# Designing a minibinder against a flavodoxin-like domain

A protein surface that mixes aromatic rings with charged side chains poses a double problem. A binder must cover the rings to shield them from water, yet any charge it buries along the way needs a new partner. Such a surface is found on our target, a flavodoxin-like domain-containing protein from Methanomassiliicoccales. All structures and binding effects described here are inferred by computation, not observed in experiments.

Target sequence: MRILVMYDSFYGNTERIAKAISEGIREGGHEVDCRHQSVSGEQDFLGVHLWILGSPTRWGRPTFRFKTLVRNAVKDAGKDHDFVVFDTRFEEVHSGAADRLHRMLSKEGLRPLLPPQNFFVEGSELRSEQEEKALQLGRTIAALL

Starting binder sequence: SEIEAVAEMIINQFFEDDDEIDPETRRTMHERIVEYLTENGLDDPSTVTPDDKDDAIAYAGKQ

In silico complex, binder last:
Amino acid sequence: MRILVMYDSFYGNTERIAKAISEGIREGGHEVDCRHQSVSGEQDFLGVHLWILGSPTRWGRPTFRFKTLVRNAVKDAGKDHDFVVFDTRFEEVHSGAADRLHRMLSKEGLRPLLPPQNFFVEGSELRSEQEEKALQLGRTIAALL
Amino acid sequence: SEIEAVAEMIINQFFEDDDEIDPETRRTMHERIVEYLTENGLDDPSTVTPDDKDDAIAYAGKQ
Repeated sequence: MRILVMYDSFYGNTERIAKAISEGIREGGHEVDCRHQSVSGEQDFLGVHLWILGSPTRWGRPTFRFKTLVRNAVKDAGKDHDFVVFDTRFEEVHSGAADRLHRMLSKEGLRPLLPPQNFFVEGSELRSEQEEKALQLGRTIAALL
Repeated sequence: SEIEAVAEMIINQFFEDDDEIDPETRRTMHERIVEYLTENGLDDPSTVTPDDKDDAIAYAGKQ
């Protein structure tokens, strides 16, 4: 299957997670297009079976530019897509970017494959084992396809 | 001021009309965004880009 992994990232943490998820899915024999939002447009959401969307958490929300891109993609690509959402967040955050993206996409009628996925940072860096968790998430997603 | 107006625009666009935020959190966010806009000379709403907005929001989120 063709899968899109689309993310925003400022410090590389969300990027590392996105790449680890992509690696896990590729191990399952699926084709993955893993892209940063800054080199992407609505056209990149077309012709794929699954949208895997990730953002760092800013004030409990995804980045403004990523939210805008995803919203426009739903308008242009339609609602016949499954999705998984993830974010990076501090451990004490109870509601973050993934939760907002999950609600937005579900409200538009898209189908979540899994509940929102969260990955923890401390200071400016990922906690240890979060990339291993992301790799395992990718393997889990591949098994569900 | 123009900078304060730009900061208010950014906050309103980020949270949208159907979002609720704590007034103290909103005040803190506004103050930090004003600081960022001042330091970077971003005083004209017509020239502020989406990337400028996200940079201001990212700055405001640093504790």

The binder is a 63-residue helical protein that initially has no reliably modelled position on the target. Every substitution is made in the binder, and each variant is compared with its parent, the best design up to that point.

## Variant 1: Phe14→Leu + Pro50→Leu

Predicted affinity after Phe14→Leu + Pro50→Leu stands above that of the parent. A defined complex now emerges. Leu14, in helix 1, rests against the target's Trp59, Arg61 and Phe64, with a backbone hydrogen bond to Arg61. Leu50, in helix 3, meets the target's Arg65 and Thr68. Leucine suits both helices and nonpolar surfaces, although the contributions cannot be separated here. This variant becomes the parent.

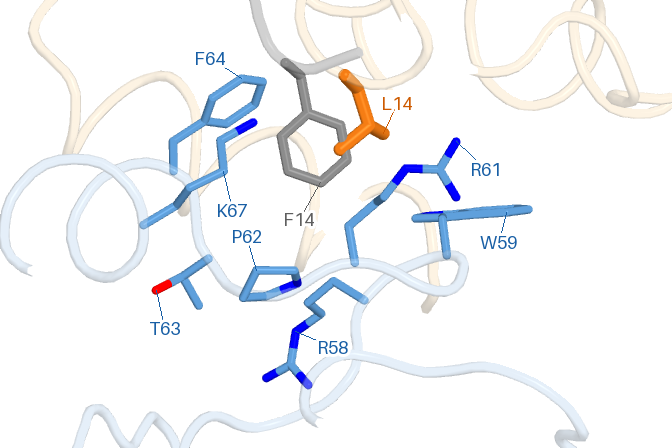
Phe14→Leu near the target's Trp59, Arg61 and Phe64, with the old side chain gray, the new one orange and target residues blue. Dashes in these pictures mark polar contacts in a single prediction; the text counts only contacts that most of the models share.

## Variant 2: Asp55→Met

Asp55→Met appears, in the model, to have essentially no effect on binding. Asp55 of helix 3 only grazes the target's Phe10, whereas methionine lies against it, and the binder's Gln63 also reaches the target's Phe90. Added contact evidently need not bring a gain. The parent is kept.

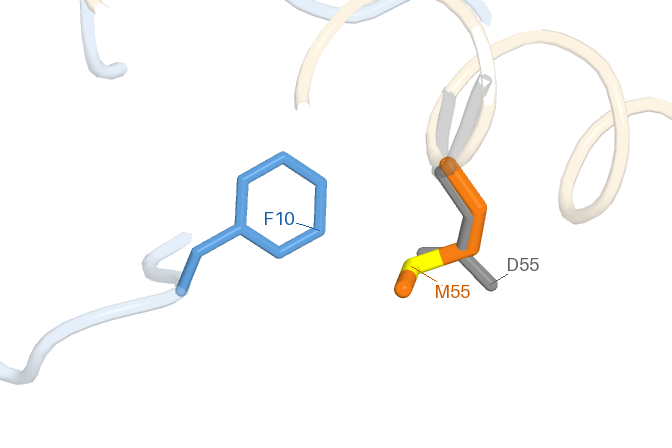
Asp55→Met beside the target's Phe10.

## Variant 3: Ile10→Glu + Leu14→Gln + Ile57→Leu

With Ile10→Glu + Leu14→Gln + Ile57→Leu, the binder is predicted to be far looser than the parent, and no dependable complex forms. In the parent, Ile10 brushes the target's Phe64, Leu14 occupies the aromatic patch and Ile57 meets the target's Arg58. Polar groups facing the rings may be costly to strip of water, but no single cause is isolated. The variant is discarded.

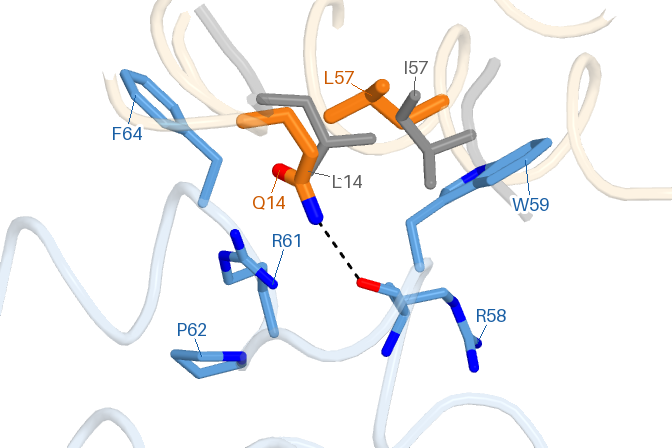
Leu14→Gln and Ile57→Leu near the target's Arg58, Trp59, Arg61 and Phe64.

## Variant 4: Arg27→Ala

Computed affinity after Arg27→Ala stands about level with the parent's. Neither side chain at this helix 2 position makes lasting contact with the target, which probably explains the indifference. Arg27 stays.

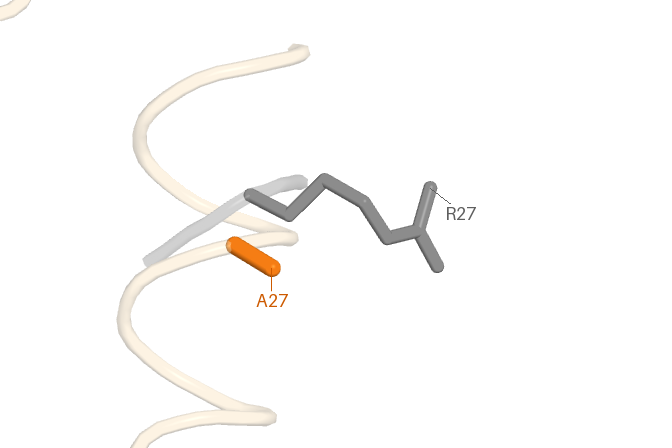
Arg27→Ala, with no target residue close enough to be drawn.

## Variant 5: Asp18→Thr + Lys53→Gln

Asp18→Thr + Lys53→Gln is predicted to impair binding severely. In the parent, Asp18 forms a salt bridge from a loop to the target's Arg100, and Lys53 of helix 3 leans on the target's Phe64. The variant cannot be placed with confidence. Losing the ion pair or the long aliphatic stem of lysine could be responsible, and neither change is kept.

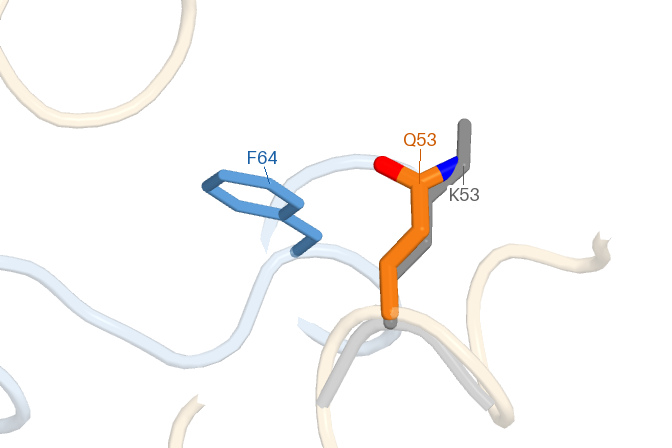
Lys53→Gln beside the target's Phe64.

## Variant 6: Gln13→Leu + Phe15→Val + Asp55→Glu

Gln13→Leu + Phe15→Val + Asp55→Glu yields a looser predicted binder, with an uncertain binding mode. In the parent's helix 1, Gln13 touches the target's Phe64 and Phe15 lies against its Trp59 and Arg61; Asp55 is peripheral. Valine may be too short to replace the ring, though the other substitutions could also contribute. The parent stands.

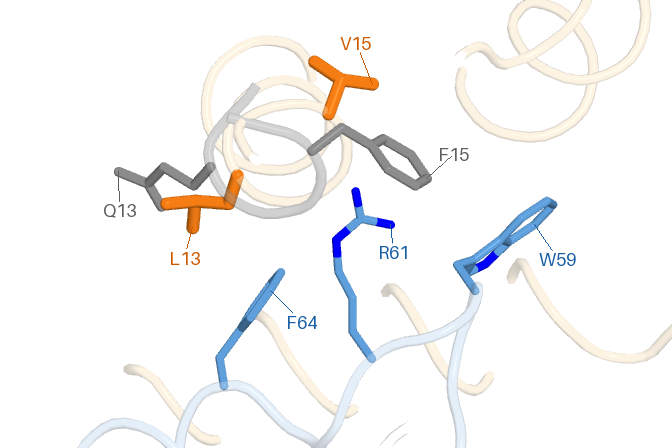
Gln13→Leu and Phe15→Val near the target's Trp59, Arg61 and Phe64.

## Variant 7: Ile57→Phe

Predicted affinity after Ile57→Phe falls below the parent's. Isoleucine in helix 3 sits against the target's Arg58, but with phenylalanine the complex is no longer well defined. A plausible reading is that this position lacks room for a rigid ring. Ile57 is retained.

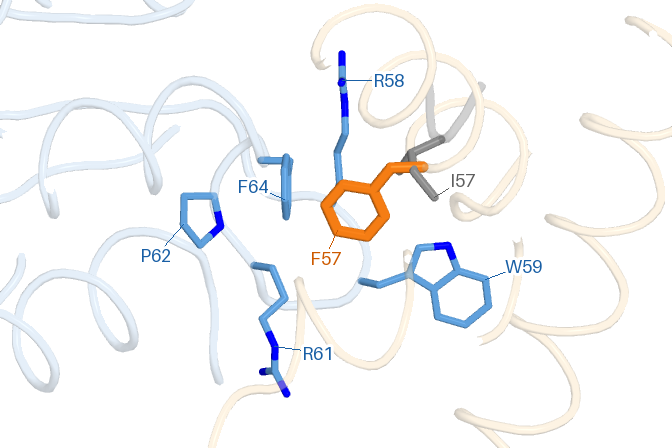
Ile57→Phe near the target's Arg58, Trp59 and Phe64.

## Variant 8: Ala58→Asp

Ala58→Asp appears to improve modelled binding. Alanine in helix 3 touches only the target's Phe10. Aspartate keeps that contact, extends to the target's Tyr11 and forms a hydrogen bond with it. A carboxylate is a good acceptor, and this pairing may underlie the gain. The variant becomes the parent.

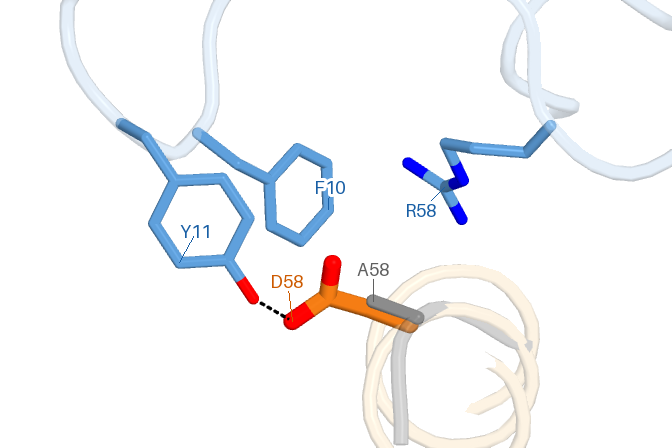
Ala58→Asp beside the target's Phe10, Tyr11 and Arg58.

## Variant 9: Gln13→Asn + Asp55→Pro + Lys62→Tyr

The binder carrying Gln13→Asn + Asp55→Pro + Lys62→Tyr is expected to be much looser than the parent. Gln13 and Lys62 originally meet the target's Phe64 and Tyr11, respectively, while Asp55 skims its Phe10. No reliable placement remains. Proline lacks an amide hydrogen and could distort helix 3, although its effect is not isolated. The variant is set aside.

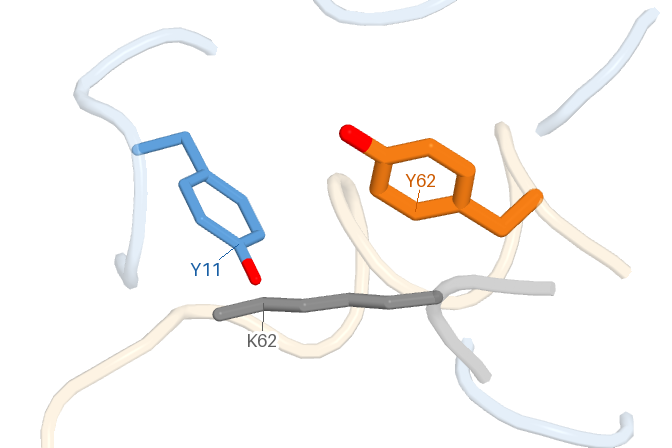
Lys62→Tyr beside the target's Tyr11, with the variant laid onto the earlier design's pose.

## Variant 10: Asp58→Thr

Computed affinity after Asp58→Thr stands below the parent's. Threonine still touches the target's Tyr11, but hydrogen-bonds to the target's Arg58 instead and leaves its Phe10. The binder's Lys62 loses Tyr11, while its Asp19 gains a salt bridge to the target's Arg61. The new contacts apparently do not repay the loss of the carboxylate's pairing with Tyr11, so Asp58 stays.

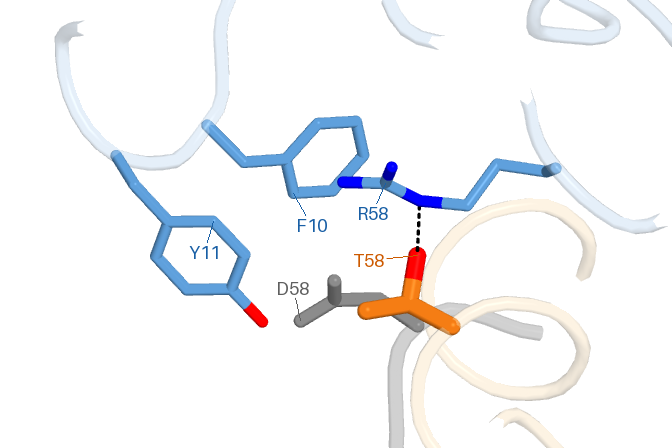
Asp58→Thr beside the target's Phe10, Tyr11 and Arg58.

## Variant 11: Asp54→His + Asp58→Trp

Asp54→His + Asp58→Trp is predicted to weaken binding greatly, leaving no trustworthy complex. In the parent, Asp54 of helix 3 nestles against the target's Thr63, Phe64 and Arg65 and hydrogen-bonds to the backbone of the latter two, despite the like charge of the target's Asp8 nearby. Asp58 bonds to the target's Tyr11. Bulky rings probably cannot reproduce these compact polar interactions, and both aspartates remain.

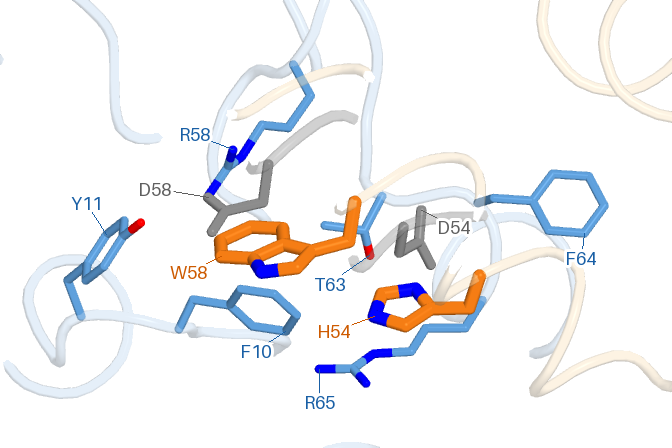
Asp54→His and Asp58→Trp near the target's Phe10, Tyr11, Thr63, Phe64 and Arg65.

## Variant 12: Arg32→Lys

Arg32→Lys gives a binder predicted to be about as tight as the parent. The exchange preserves charge at a helix 2 position where neither residue consistently reaches the target. The parent is unchanged.

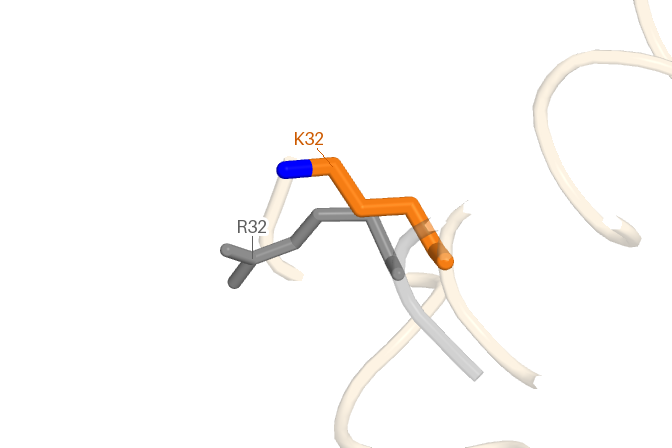
Arg32→Lys, with no target residue near enough to be shown.

## Variant 13: Met29→Pro + Lys53→Glu

Predicted affinity after Met29→Pro + Lys53→Glu lies far below the parent's. Met29 of helix 2 had touched the target's Trp59, and Lys53 its Phe64; now the binder finds no settled position. Proline may disrupt the helix, and glutamate would put a negative charge beside an aromatic ring. Either could explain the result, and neither is adopted.

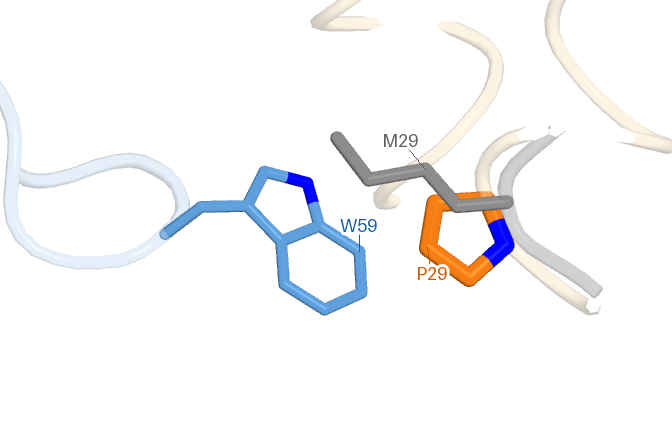
Met29→Pro beside the target's Trp59, with the variant laid onto the earlier design's pose.

## Variant 14: Asp51→Ile

Asp51→Ile appears to impair predicted binding severely. Asp51 of helix 3 forms a salt bridge with the target's Arg65, which isoleucine cannot do, and the modelled complex becomes unreliable. Because the substitution stands alone, it suggests that this ion pair is an important anchor. Asp51 is kept.

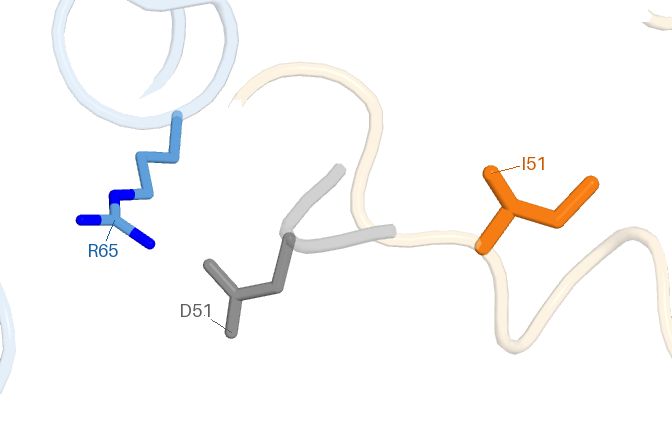
Asp51→Ile beside the target's Arg65, with the variant laid onto the earlier design's pose.

## Variant 15: Ile57→Thr

With Ile57→Thr, the binder is predicted to be tighter than the parent. Contact with the target's Arg58 gives way to a backbone hydrogen bond with its Trp59. Elsewhere, the binder's Ile10 settles against the target's Phe64, Asp17 forms a salt bridge with the target's Arg100, and Asp54 reaches the target's Phe10, although Lys62 loses the target's Tyr11. Together with the phenylalanine result, this suggests that a smaller residue lets the binder seat more closely. The variant becomes the parent.

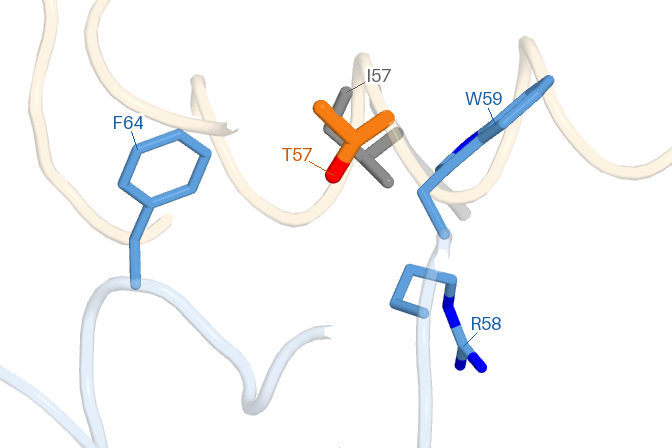
Ile57→Thr near the target's Arg58, Trp59 and Phe64.

## Variant 16: Gln13→Ala + Met29→Ala + Lys53→Met

Computed affinity after Gln13→Ala + Met29→Ala + Lys53→Met stands roughly level with the parent's. Positions 13 and 53 still touch the target's Phe64, and position 29 its Trp59. However, the binder's Ile10 loses Phe64 and its Phe15 loses the target's Arg61. Small gains and losses may cancel, and the parent is retained.

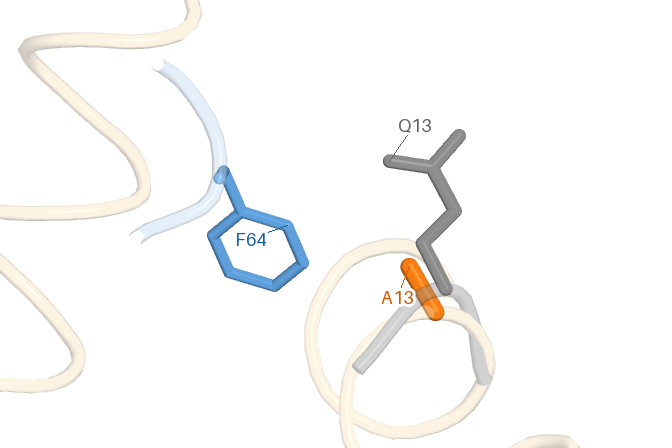
Gln13→Ala beside the target's Phe64.

## Variant 17: Met29→Ala + Lys53→Met + Tyr59→Trp

Met29→Ala + Lys53→Met + Tyr59→Trp is predicted to improve binding. Ala29 maintains contact with the target's Trp59, and Met53 offers the target's Phe64 an uncharged chain. The binder's own position 59, in helix 3, makes no persistent target contact as either tyrosine or tryptophan. The contacts do not explain the gain, and since this variant differs from the previous one at both 13 and 59, tryptophan alone cannot be credited. All three substitutions are kept.

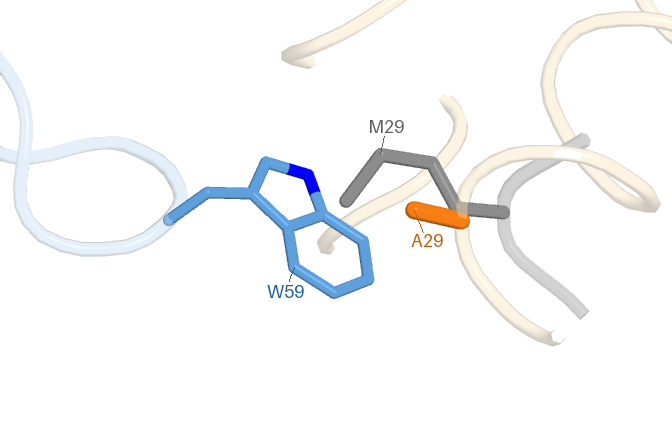
Met29→Ala beside the target's Trp59.

## What the target asks of a binder

Variant 17 is the best design overall, with a confidently modelled interface and predicted binding far stronger than at the start. It carries Phe14→Leu + Met29→Ala + Pro50→Leu + Lys53→Met + Ile57→Thr + Ala58→Asp + Tyr59→Trp.

Final binder sequence: SEIEAVAEMIINQLFEDDDEIDPETRRTAHERIVEYLTENGLDDPSTVTLDDMDDATDWAGKQ

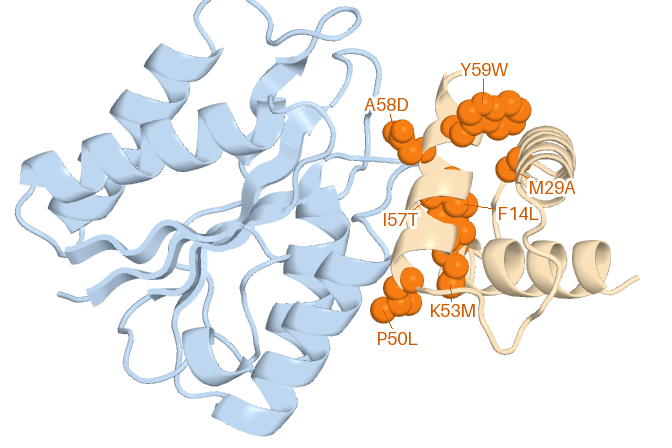
The final complex, with the target pale blue, the binder pale orange and side chains that differ from the start as orange spheres.

The predictions favor largely nonpolar cover for the target's Trp59 and Phe64, supplied by the binder's Ile10, Leu14, Phe15, Ala29 and Met53, with Leu50 against the target's Arg65 and Thr68. A small residue, threonine, is preferred at binder position 57.

Around this core they favor aspartates. The binder's Asp51 pairs with the target's Arg65, and Asp54 engages both that side chain and the adjoining backbone. Asp58 bonds to the target's Tyr11 and Arg58, while Asp17 and Asp18 pair with its Arg61 and Arg100. Single substitutions support Asp51, Thr57 and Asp58 most directly; the other preferences rest on contacts and combined changes.

The predictions argue against removing these carboxylates or placing a ring at position 57 and, more tentatively, against helical prolines or polar replacements for the nonpolar residues facing the aromatic patch. The single changes tried at binder positions 27, 32 and 55 offer no predicted advantage.